Scientist: A phenylalanine on one of the target's helices stands out, with several binder side chains gathered around it. The target is a NusG-like N-terminal domain-containing protein from Bacteroidota, and the binder is a nanobody.

The target sequence is: MSKSDSRYWTAFYTKPRNEKKVAERLSEQGFDIYCPTRTVIKQWSDRKKKVKEPVFNSYIFANVDELERQEILRDQGVASSVFWLKKPVVIRSYEIEAIREFLEDYPEAKAENINLKYGQELEISDGPLRGERGELIKRKGNRVILNILSLNYSLQAEISVLKVQEI

The starting nanobody is: EVQLVESGGGVVQPGRSLRLSCAASGFAFSSYDMHWVRQAPGKGLEWIGNIEPDGTTNFNPSLKSLVTISRDDSTNTLYLQMNSLRAEDTAIYYCARILMIPSLGQYLFIWGKGTLVTVSS

In silico complex, binder last:
Amino acid sequence: MSKSDSRYWTAFYTKPRNEKKVAERLSEQGFDIYCPTRTVIKQWSDRKKKVKEPVFNSYIFANVDELERQEILRDQGVASSVFWLKKPVVIRSYEIEAIREFLEDYPEAKAENINLKYGQELEISDGPLRGERGELIKRKGNRVILNILSLNYSLQAEISVLKVQEI
Amino acid sequence: EVQLVESGGGVVQPGRSLRLSCAASGFAFSSYDMHWVRQAPGKGLEWIGNIEPDGTTNFNPSLKSLVTISRDDSTNTLYLQMNSLRAEDTAIYYCARILMIPSLGQYLFIWGKGTLVTVSS
Repeated sequence: MSKSDSRYWTAFYTKPRNEKKVAERLSEQGFDIYCPTRTVIKQWSDRKKKVKEPVFNSYIFANVDELERQEILRDQGVASSVFWLKKPVVIRSYEIEAIREFLEDYPEAKAENINLKYGQELEISDGPLRGERGELIKRKGNRVILNILSLNYSLQAEISVLKVQEI
Repeated sequence: EVQLVESGGGVVQPGRSLRLSCAASGFAFSSYDMHWVRQAPGKGLEWIGNIEPDGTTNFNPSLKSLVTISRDDSTNTLYLQMNSLRAEDTAIYYCARILMIPSLGQYLFIWGKGTLVTVSS
């Protein structure tokens, strides 16, 4: 059985404010976990204090095979895998390394979601449905659910926010 | 310490053009992608576009015919040229260092205080 051939970086939703605790617990169990943090300077009475907090609220990253992914889901602080098209999301290794380098260079960096208006018509820009249009039904974290307009049936697709574009 | 200082904003009539500048310091400006983003009143952040170290530009498809981005590495200055301005282009404009993370629909960023552009008669 070749574990290295089936391993990939993916993401998990955690319960709010559990990102660091879950990451620490899973790392102690031998999982390859990454919980990116940022430095925030907070005012405490008459002094300033540097605090490390998660950059991505409710997310941790892990380099796993399928068995490890299922085991991580058993942790009480892990809510679910992050999915794209009914499969766990695949995050490229270079994206993980880019996050590490960016936060090393800019420890106070923030993360932000891309905001989309509900009900707007979007075009899918990548993947098997490229070129299809859909009406935005709802946003679910970093994914959108579209009602695909060109098909004989209403089809809802859960697609990464960055793989759609406004028309 | 990284600093990004935007300038060139102001009140401008519809149909006119405007050029914004961003003075960068505290990092090796010529080695990195640079970005422009904006935030209209009551709206979320909108990515305008970027310019890579080799001069390659990428634009938000909804804006690509209205804007151009350039850089001057000898003065560590980023520029945004906006043409045929419309009332909906009223926003605070920021230059930024951004890391896009497609798989998450999120980005990491640092930016300055911004420069306000108001398009009105």

Colleague: That is target F102, which meets binder R97, L99 and L108, all in CDR3. Numbering is sequential along each chain, with no antibody scheme. The structures and outcomes are all predictions, unsupported by any binding measurement.

Scientist: What does S103->N/Y107->R do in CDR3?

Colleague: Predicted affinity falls. Binder S103 originally hydrogen-bonds to target E95 and the V90 backbone, while binder Y107 lies against target E112 and I114. The mutant cannot be placed reliably, so its contacts are unknown, and either mutation could be responsible. The starting design stays.

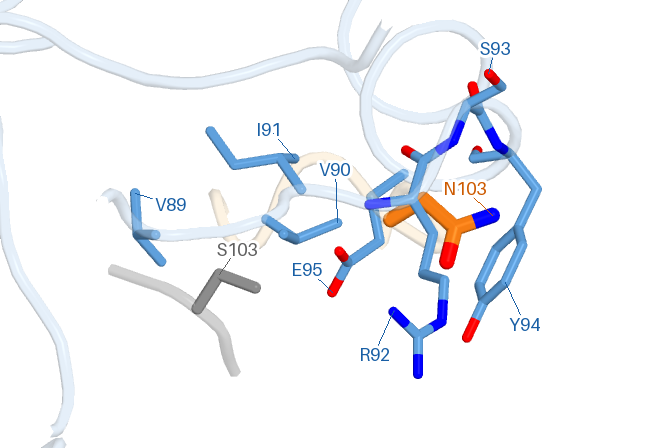
S103->N is overlaid on the earlier pose near target V90, I91 and E95, with the old side chain gray, the new one orange and the target blue. The close-ups each come from a single predicted structure, whose polar contacts are dashed; the text follows the consensus of the predictions, so the two can differ.

Scientist: And proline there, in S103->P/I110->Y?

Colleague: The predicted effect is neutral, so neither is kept. The nanobody sits differently, with its P103 against target V82 and W84 in place of the serine's hydrogen bonds. Binder Y110 meets target F102 and Y106, where isoleucine meets Y106 and A109. The new packing may roughly repay what is lost.

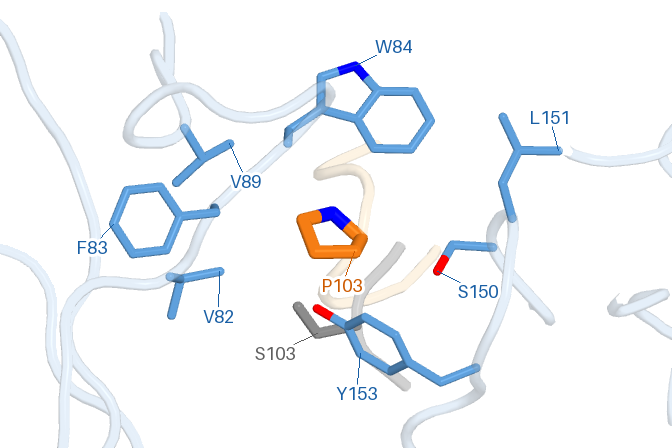
S103->P appears near target V82 and W84, with the old binder laid onto the new pose.

Scientist: What about S103->P/F109->S?

Colleague: That brings a predicted gain, and both are carried forward. Binder P103 rests on target I91 and E95. Binder F109 has a backbone hydrogen bond to target K110 and packs along K110 to E112, whereas serine only grazes the surface. Meanwhile binder R97 trades target Y106 for a salt bridge with D105, and binder I110 reaches target F102. Removing the ring may let the loop settle against the helix, though neither mutation is tested alone.

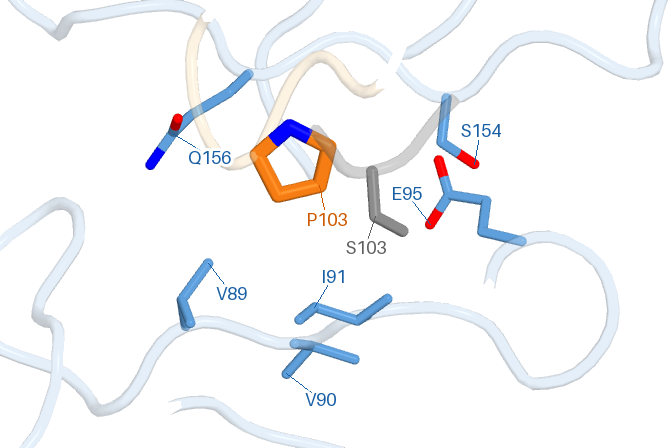
S103->P is shown with target V90, I91 and E95.

Scientist: How does Y32->K/D54->G fare, in CDR1 and CDR2?

Colleague: Predicted affinity rises, making this the best design so far. Binder Y32 only brushes target E101 and D105, while lysine forms a salt bridge with E101, a natural match for this acidic patch. Binder position 54 has no stable contact either way. Binder E52 also gains a salt bridge to target K138, and binder V37 meets target L116, so the lysine may be only part of the explanation.

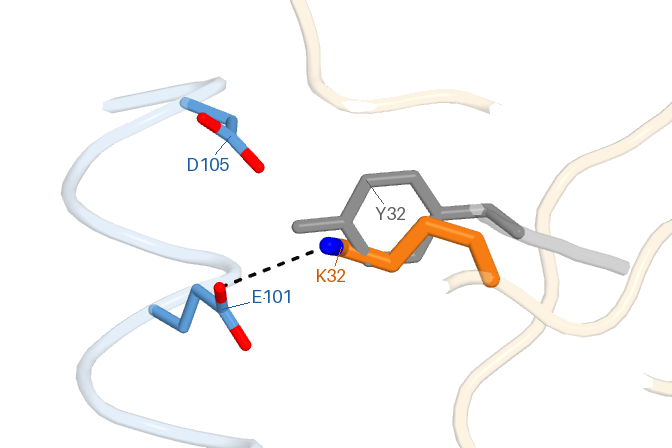
Y32->K is shown beside target E101 and D105.

Scientist: Back in CDR3, what follows from I98->L/L99->G?

Colleague: A large predicted loss. Binder L99 nestles against target A98, I99 and F102, and glycine has no side chain to fill that space. Binder position 98 makes only glancing contact with either residue. The pose shifts, and binder K32 switches from target E101 to D105. Lost hydrophobic packing and a floppier loop are plausible causes.

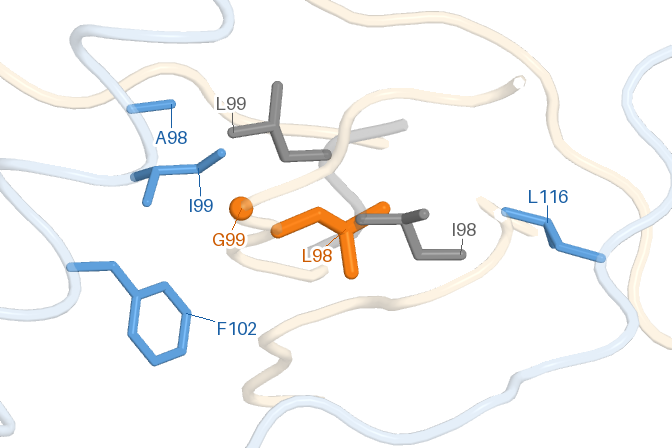
L99->G and I98->L appear with target A98, I99, F102 and L116.

Scientist: What happens with Q106->W/S109->V?

Colleague: Predicted affinity is about level, and the pair is set aside. Binder W106 retains the glutamine's contacts with target A111 and E112 and adds F56, Y59 and N113. Binder V109 leans on target E112. However, the salt bridge from binder E52 to target K138 disappears, as does some packing elsewhere, so the changes may cancel.

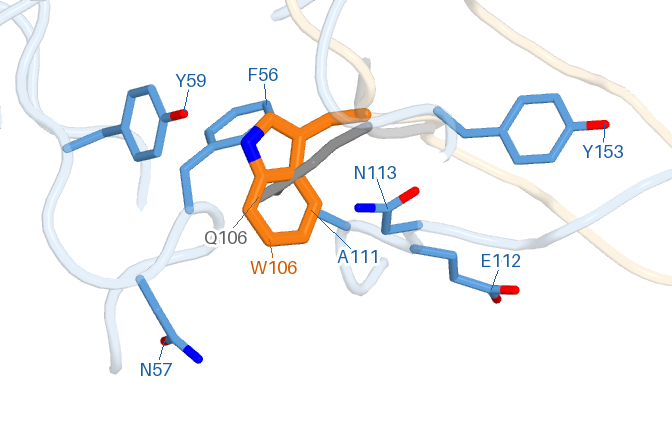
Q106->W is drawn among target F56, Y59, A111, E112 and N113.

Scientist: And R97->L/I98->V/L108->I?

Colleague: The predicted effect is strongly negative. In the best design so far, binder R97 lies on target F102 and pairs with D105, while binder L108 touches target F102 and A111. Leucine cannot form the arginine's salt bridge, and isoleucine branches closer to the backbone than leucine. Either could matter, but the mutant has no dependable pose to check.

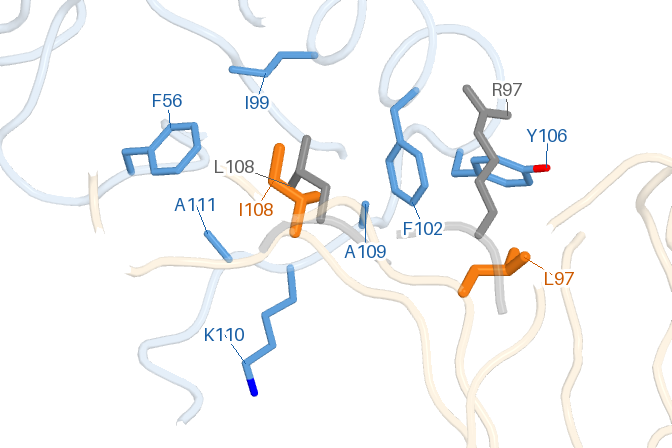
L108->I and R97->L are shown with target F102, Y106 and A111.

Scientist: How about E52->F/L108->D/S109->T?

Colleague: Predicted affinity falls steeply, and the binding arrangement is unresolved. Phenylalanine removes the charge that binder E52 offers target K138, and aspartate puts a charge where binder L108 meets target F102 and A111. Burying a carboxylate there would probably be costly. Binder S109 has little contact to lose, although threonine cannot be cleared of blame.

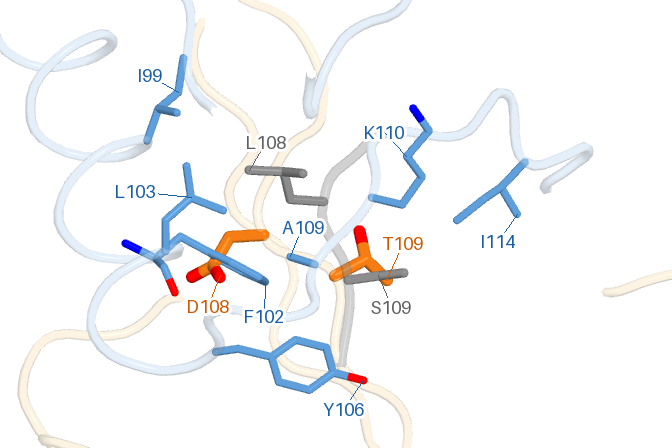
L108->D and S109->T are overlaid on the earlier pose near target F102, Y106 and I114.

Scientist: What if both positions are hydrophobic, with L108->V/S109->I?

Colleague: That also gives a large predicted loss, with no trustworthy pose. Valine may be too short to bridge target F102 and A111 as leucine does, or isoleucine may crowd a spot where the binder's serine scarcely touches. Hydrophobic character alone appears insufficient.

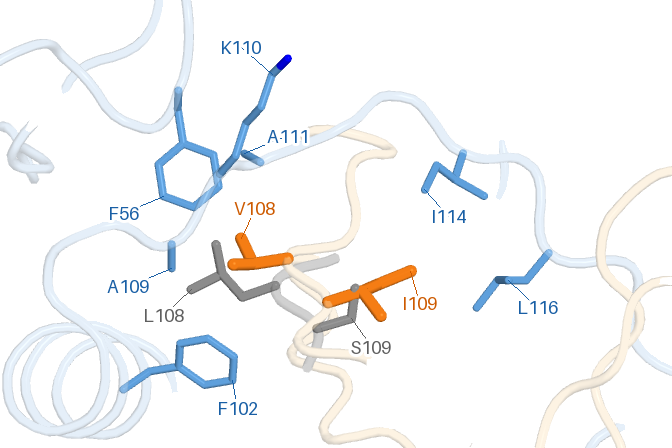
L108->V and S109->I appear with target F102, A111 and I114.

Scientist: What does Q106->L/I110->Y give?

Colleague: A sharp fall in predicted affinity. Binder L106 reaches target F56 and Y59 but gives up A111 and E112. Binder Y110 keeps target Y106 but loses F102. The nanobody shifts, and its K32 loses the salt bridge to target E101. Reaching the aromatic patch apparently does not cover those costs.

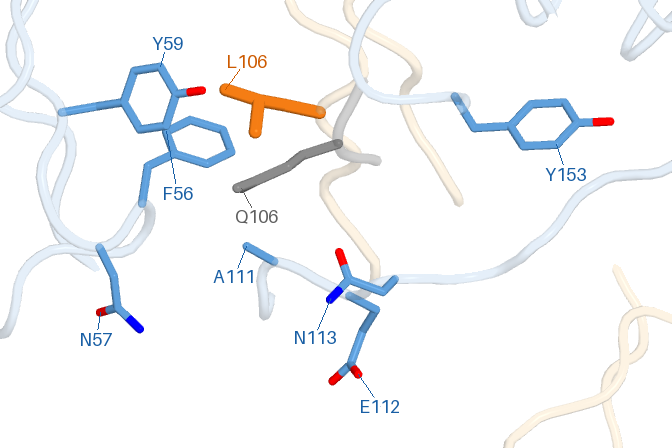
Q106->L is shown with target F56, Y59, A111 and E112.

Scientist: And F27->Y/R97->F/Q106->I, spanning CDR1 and CDR3?

Colleague: The predicted loss is large. Binder F27 and R97 both lie against target D105 beforehand, and binder Q106 against target A111 and E112. Phenylalanine cannot replace the arginine's charge, which is one likely cost, but three mutations and an uncertain pose leave the cause open.

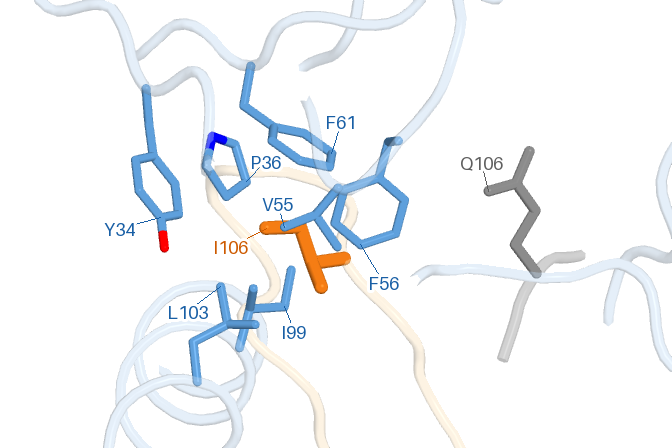
Q106->I is overlaid on the earlier pose near target V55, F56 and F61.

Scientist: What comes of K32->H/M100->K?

Colleague: Predicted affinity drops a long way. Binder H32 hydrogen-bonds to target E101, but histidine is mostly uncharged and the salt bridge goes. Binder position 100 leaves target Q156 to pack and hydrogen-bond with Y118. The link between binder E52 and target K138 also breaks, so the new hydrogen bonds may be poor compensation for the charge pairs.

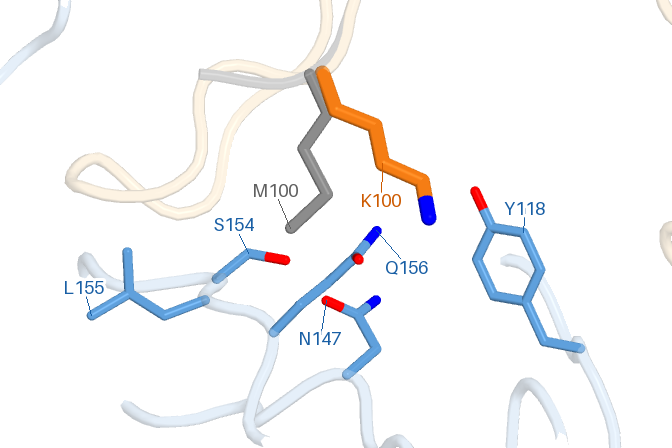
M100->K is drawn with target Y118, S154 and Q156.

Scientist: How does P102->H/L108->E turn out?

Colleague: Its predicted effect is heavily negative, and no reliable pose emerges. Binder P102 normally packs against target Q156 and shares a backbone hydrogen bond with it. Histidine could loosen that turn, while glutamate brings a charge to the binder leucine's nonpolar seat on target F102 and A111.

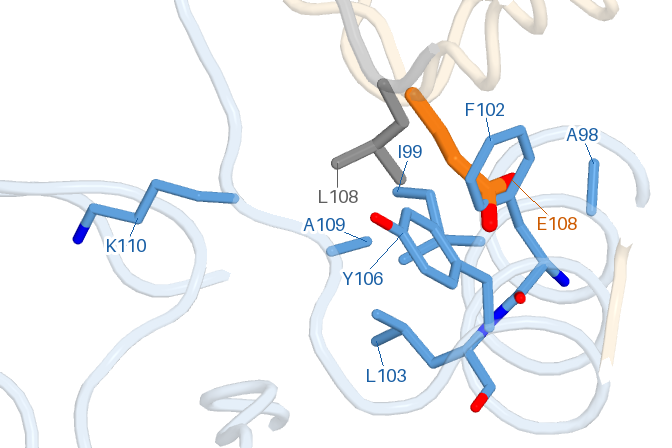
L108->E is overlaid on the earlier pose near target I99, F102 and L103.

Scientist: What about N58->Y/R97->K, in CDR2 and CDR3?

Colleague: Predicted affinity falls substantially. Lysine keeps the charge of binder R97 but lacks its flat guanidinium group, which may suit lying on target F102 while pairing with D105. Yet binder N58 only skims target K138, and a bulky tyrosine there could also interfere. The mutant's placement is too uncertain for contacts to settle it.

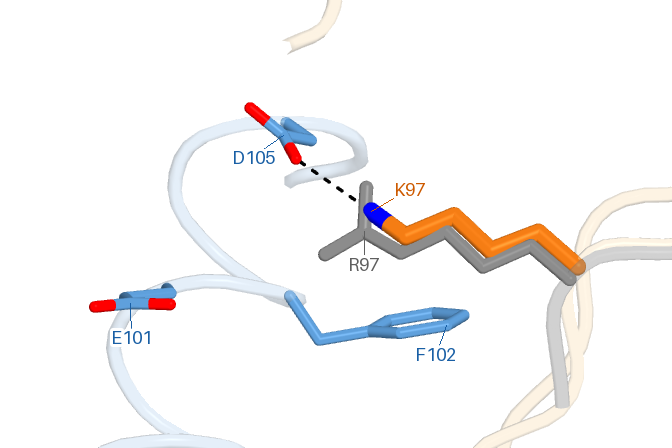
R97->K appears beside target E101, F102 and D105.

Scientist: And Y107->S/L108->K?

Colleague: There is a large predicted loss. Binder Y107 pairs its backbone with target E112, covers I114 and hydrogen-bonds to Y118, while binder L108 sits on target F102 and A111. The mutant adopts a different pose in which neither new residue holds a steady contact. Removing neighboring anchors probably releases this stretch of CDR3.

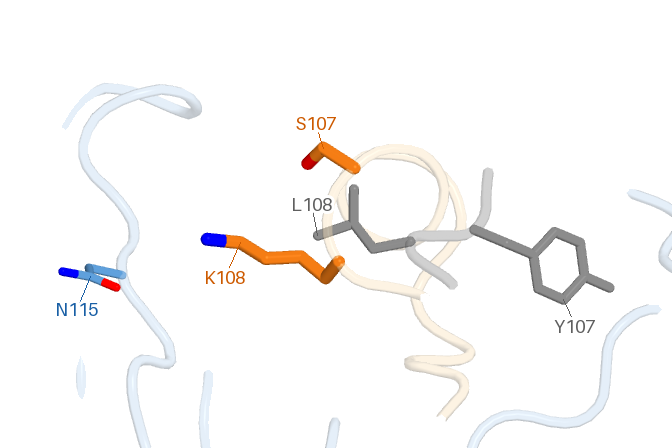
L108->K and Y107->S appear near target N115, with the old binder laid onto the new pose.

Scientist: What does I101->L/P103->S/Q106->F do?

Colleague: The predicted effect is positive, and all three are kept. Binder L101 retains target F56 and I99 and adds E95. Binder position 103 exchanges proline's packing on target I91 for hydrogen bonds to E95, through serine's side chain and backbone. Binder F106 holds target A111 and E112 while reaching F56, Y59 and N113. The pose shifts, sacrificing framework contacts with target L116 and K117. Tryptophan reaches the same residues as phenylalanine in a mutant with no predicted gain, so the ring alone cannot take the credit.

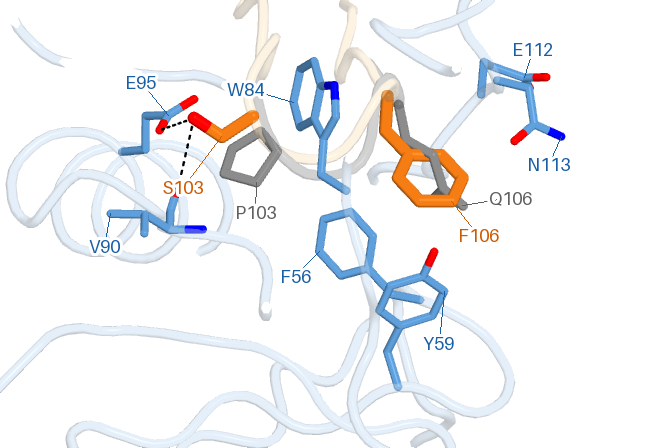
Q106->F and P103->S are shown with target F56, Y59, E95 and E112.

Scientist: Which design is best overall?

Colleague: That mutant, with predicted affinity far above the start. It carries Y32->K/D54->G/I101->L/Q106->F/F109->S, with position 103 back to serine.

Its sequence is: EVQLVESGGGVVQPGRSLRLSCAASGFAFSSKDMHWVRQAPGKGLEWIGNIEPGGTTNFNPSLKSLVTISRDDSTNTLYLQMNSLRAEDTAIYYCARILMLPSLGFYLSIWGKGTLVTVSS

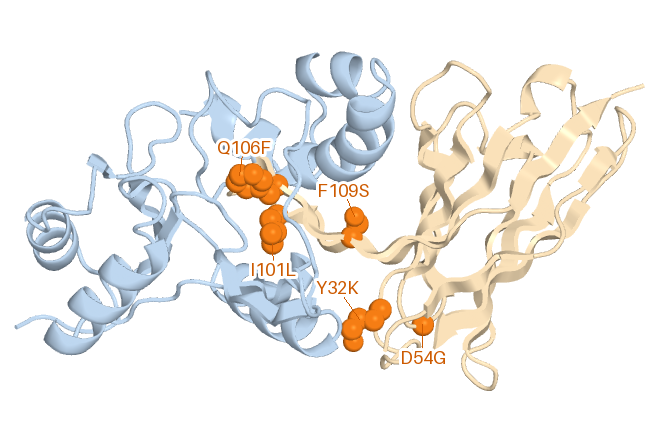
The whole complex shows the target in pale blue and the binder in pale orange, with side chains that differ from the start as orange spheres.

Scientist: So what does this target want from a binder?

Colleague: The predictions favor hydrophobic packing around target F102, supplied by binder L99, L108 and I110. Beside it, they favor positive charges, with binder R97 pairing with target D105 and binder K32 with target E101. Binder L101, L104 and F106 cover the target's aromatic F56, Y59 and F61. Binder S103 offers hydrogen bonds to target E95, and the backbones of binder G105 and Y107 pair with target I114 and E112. A small residue suffices at binder position 109.

They disfavor mutants that replace binder R97, strip L99 to glycine, weaken the charge at K32, or put charged or beta-branched residues at L108. Each of those mutations comes with others, so these are inferences, best supported at R97 and L108, where every replacement accompanies a large predicted loss.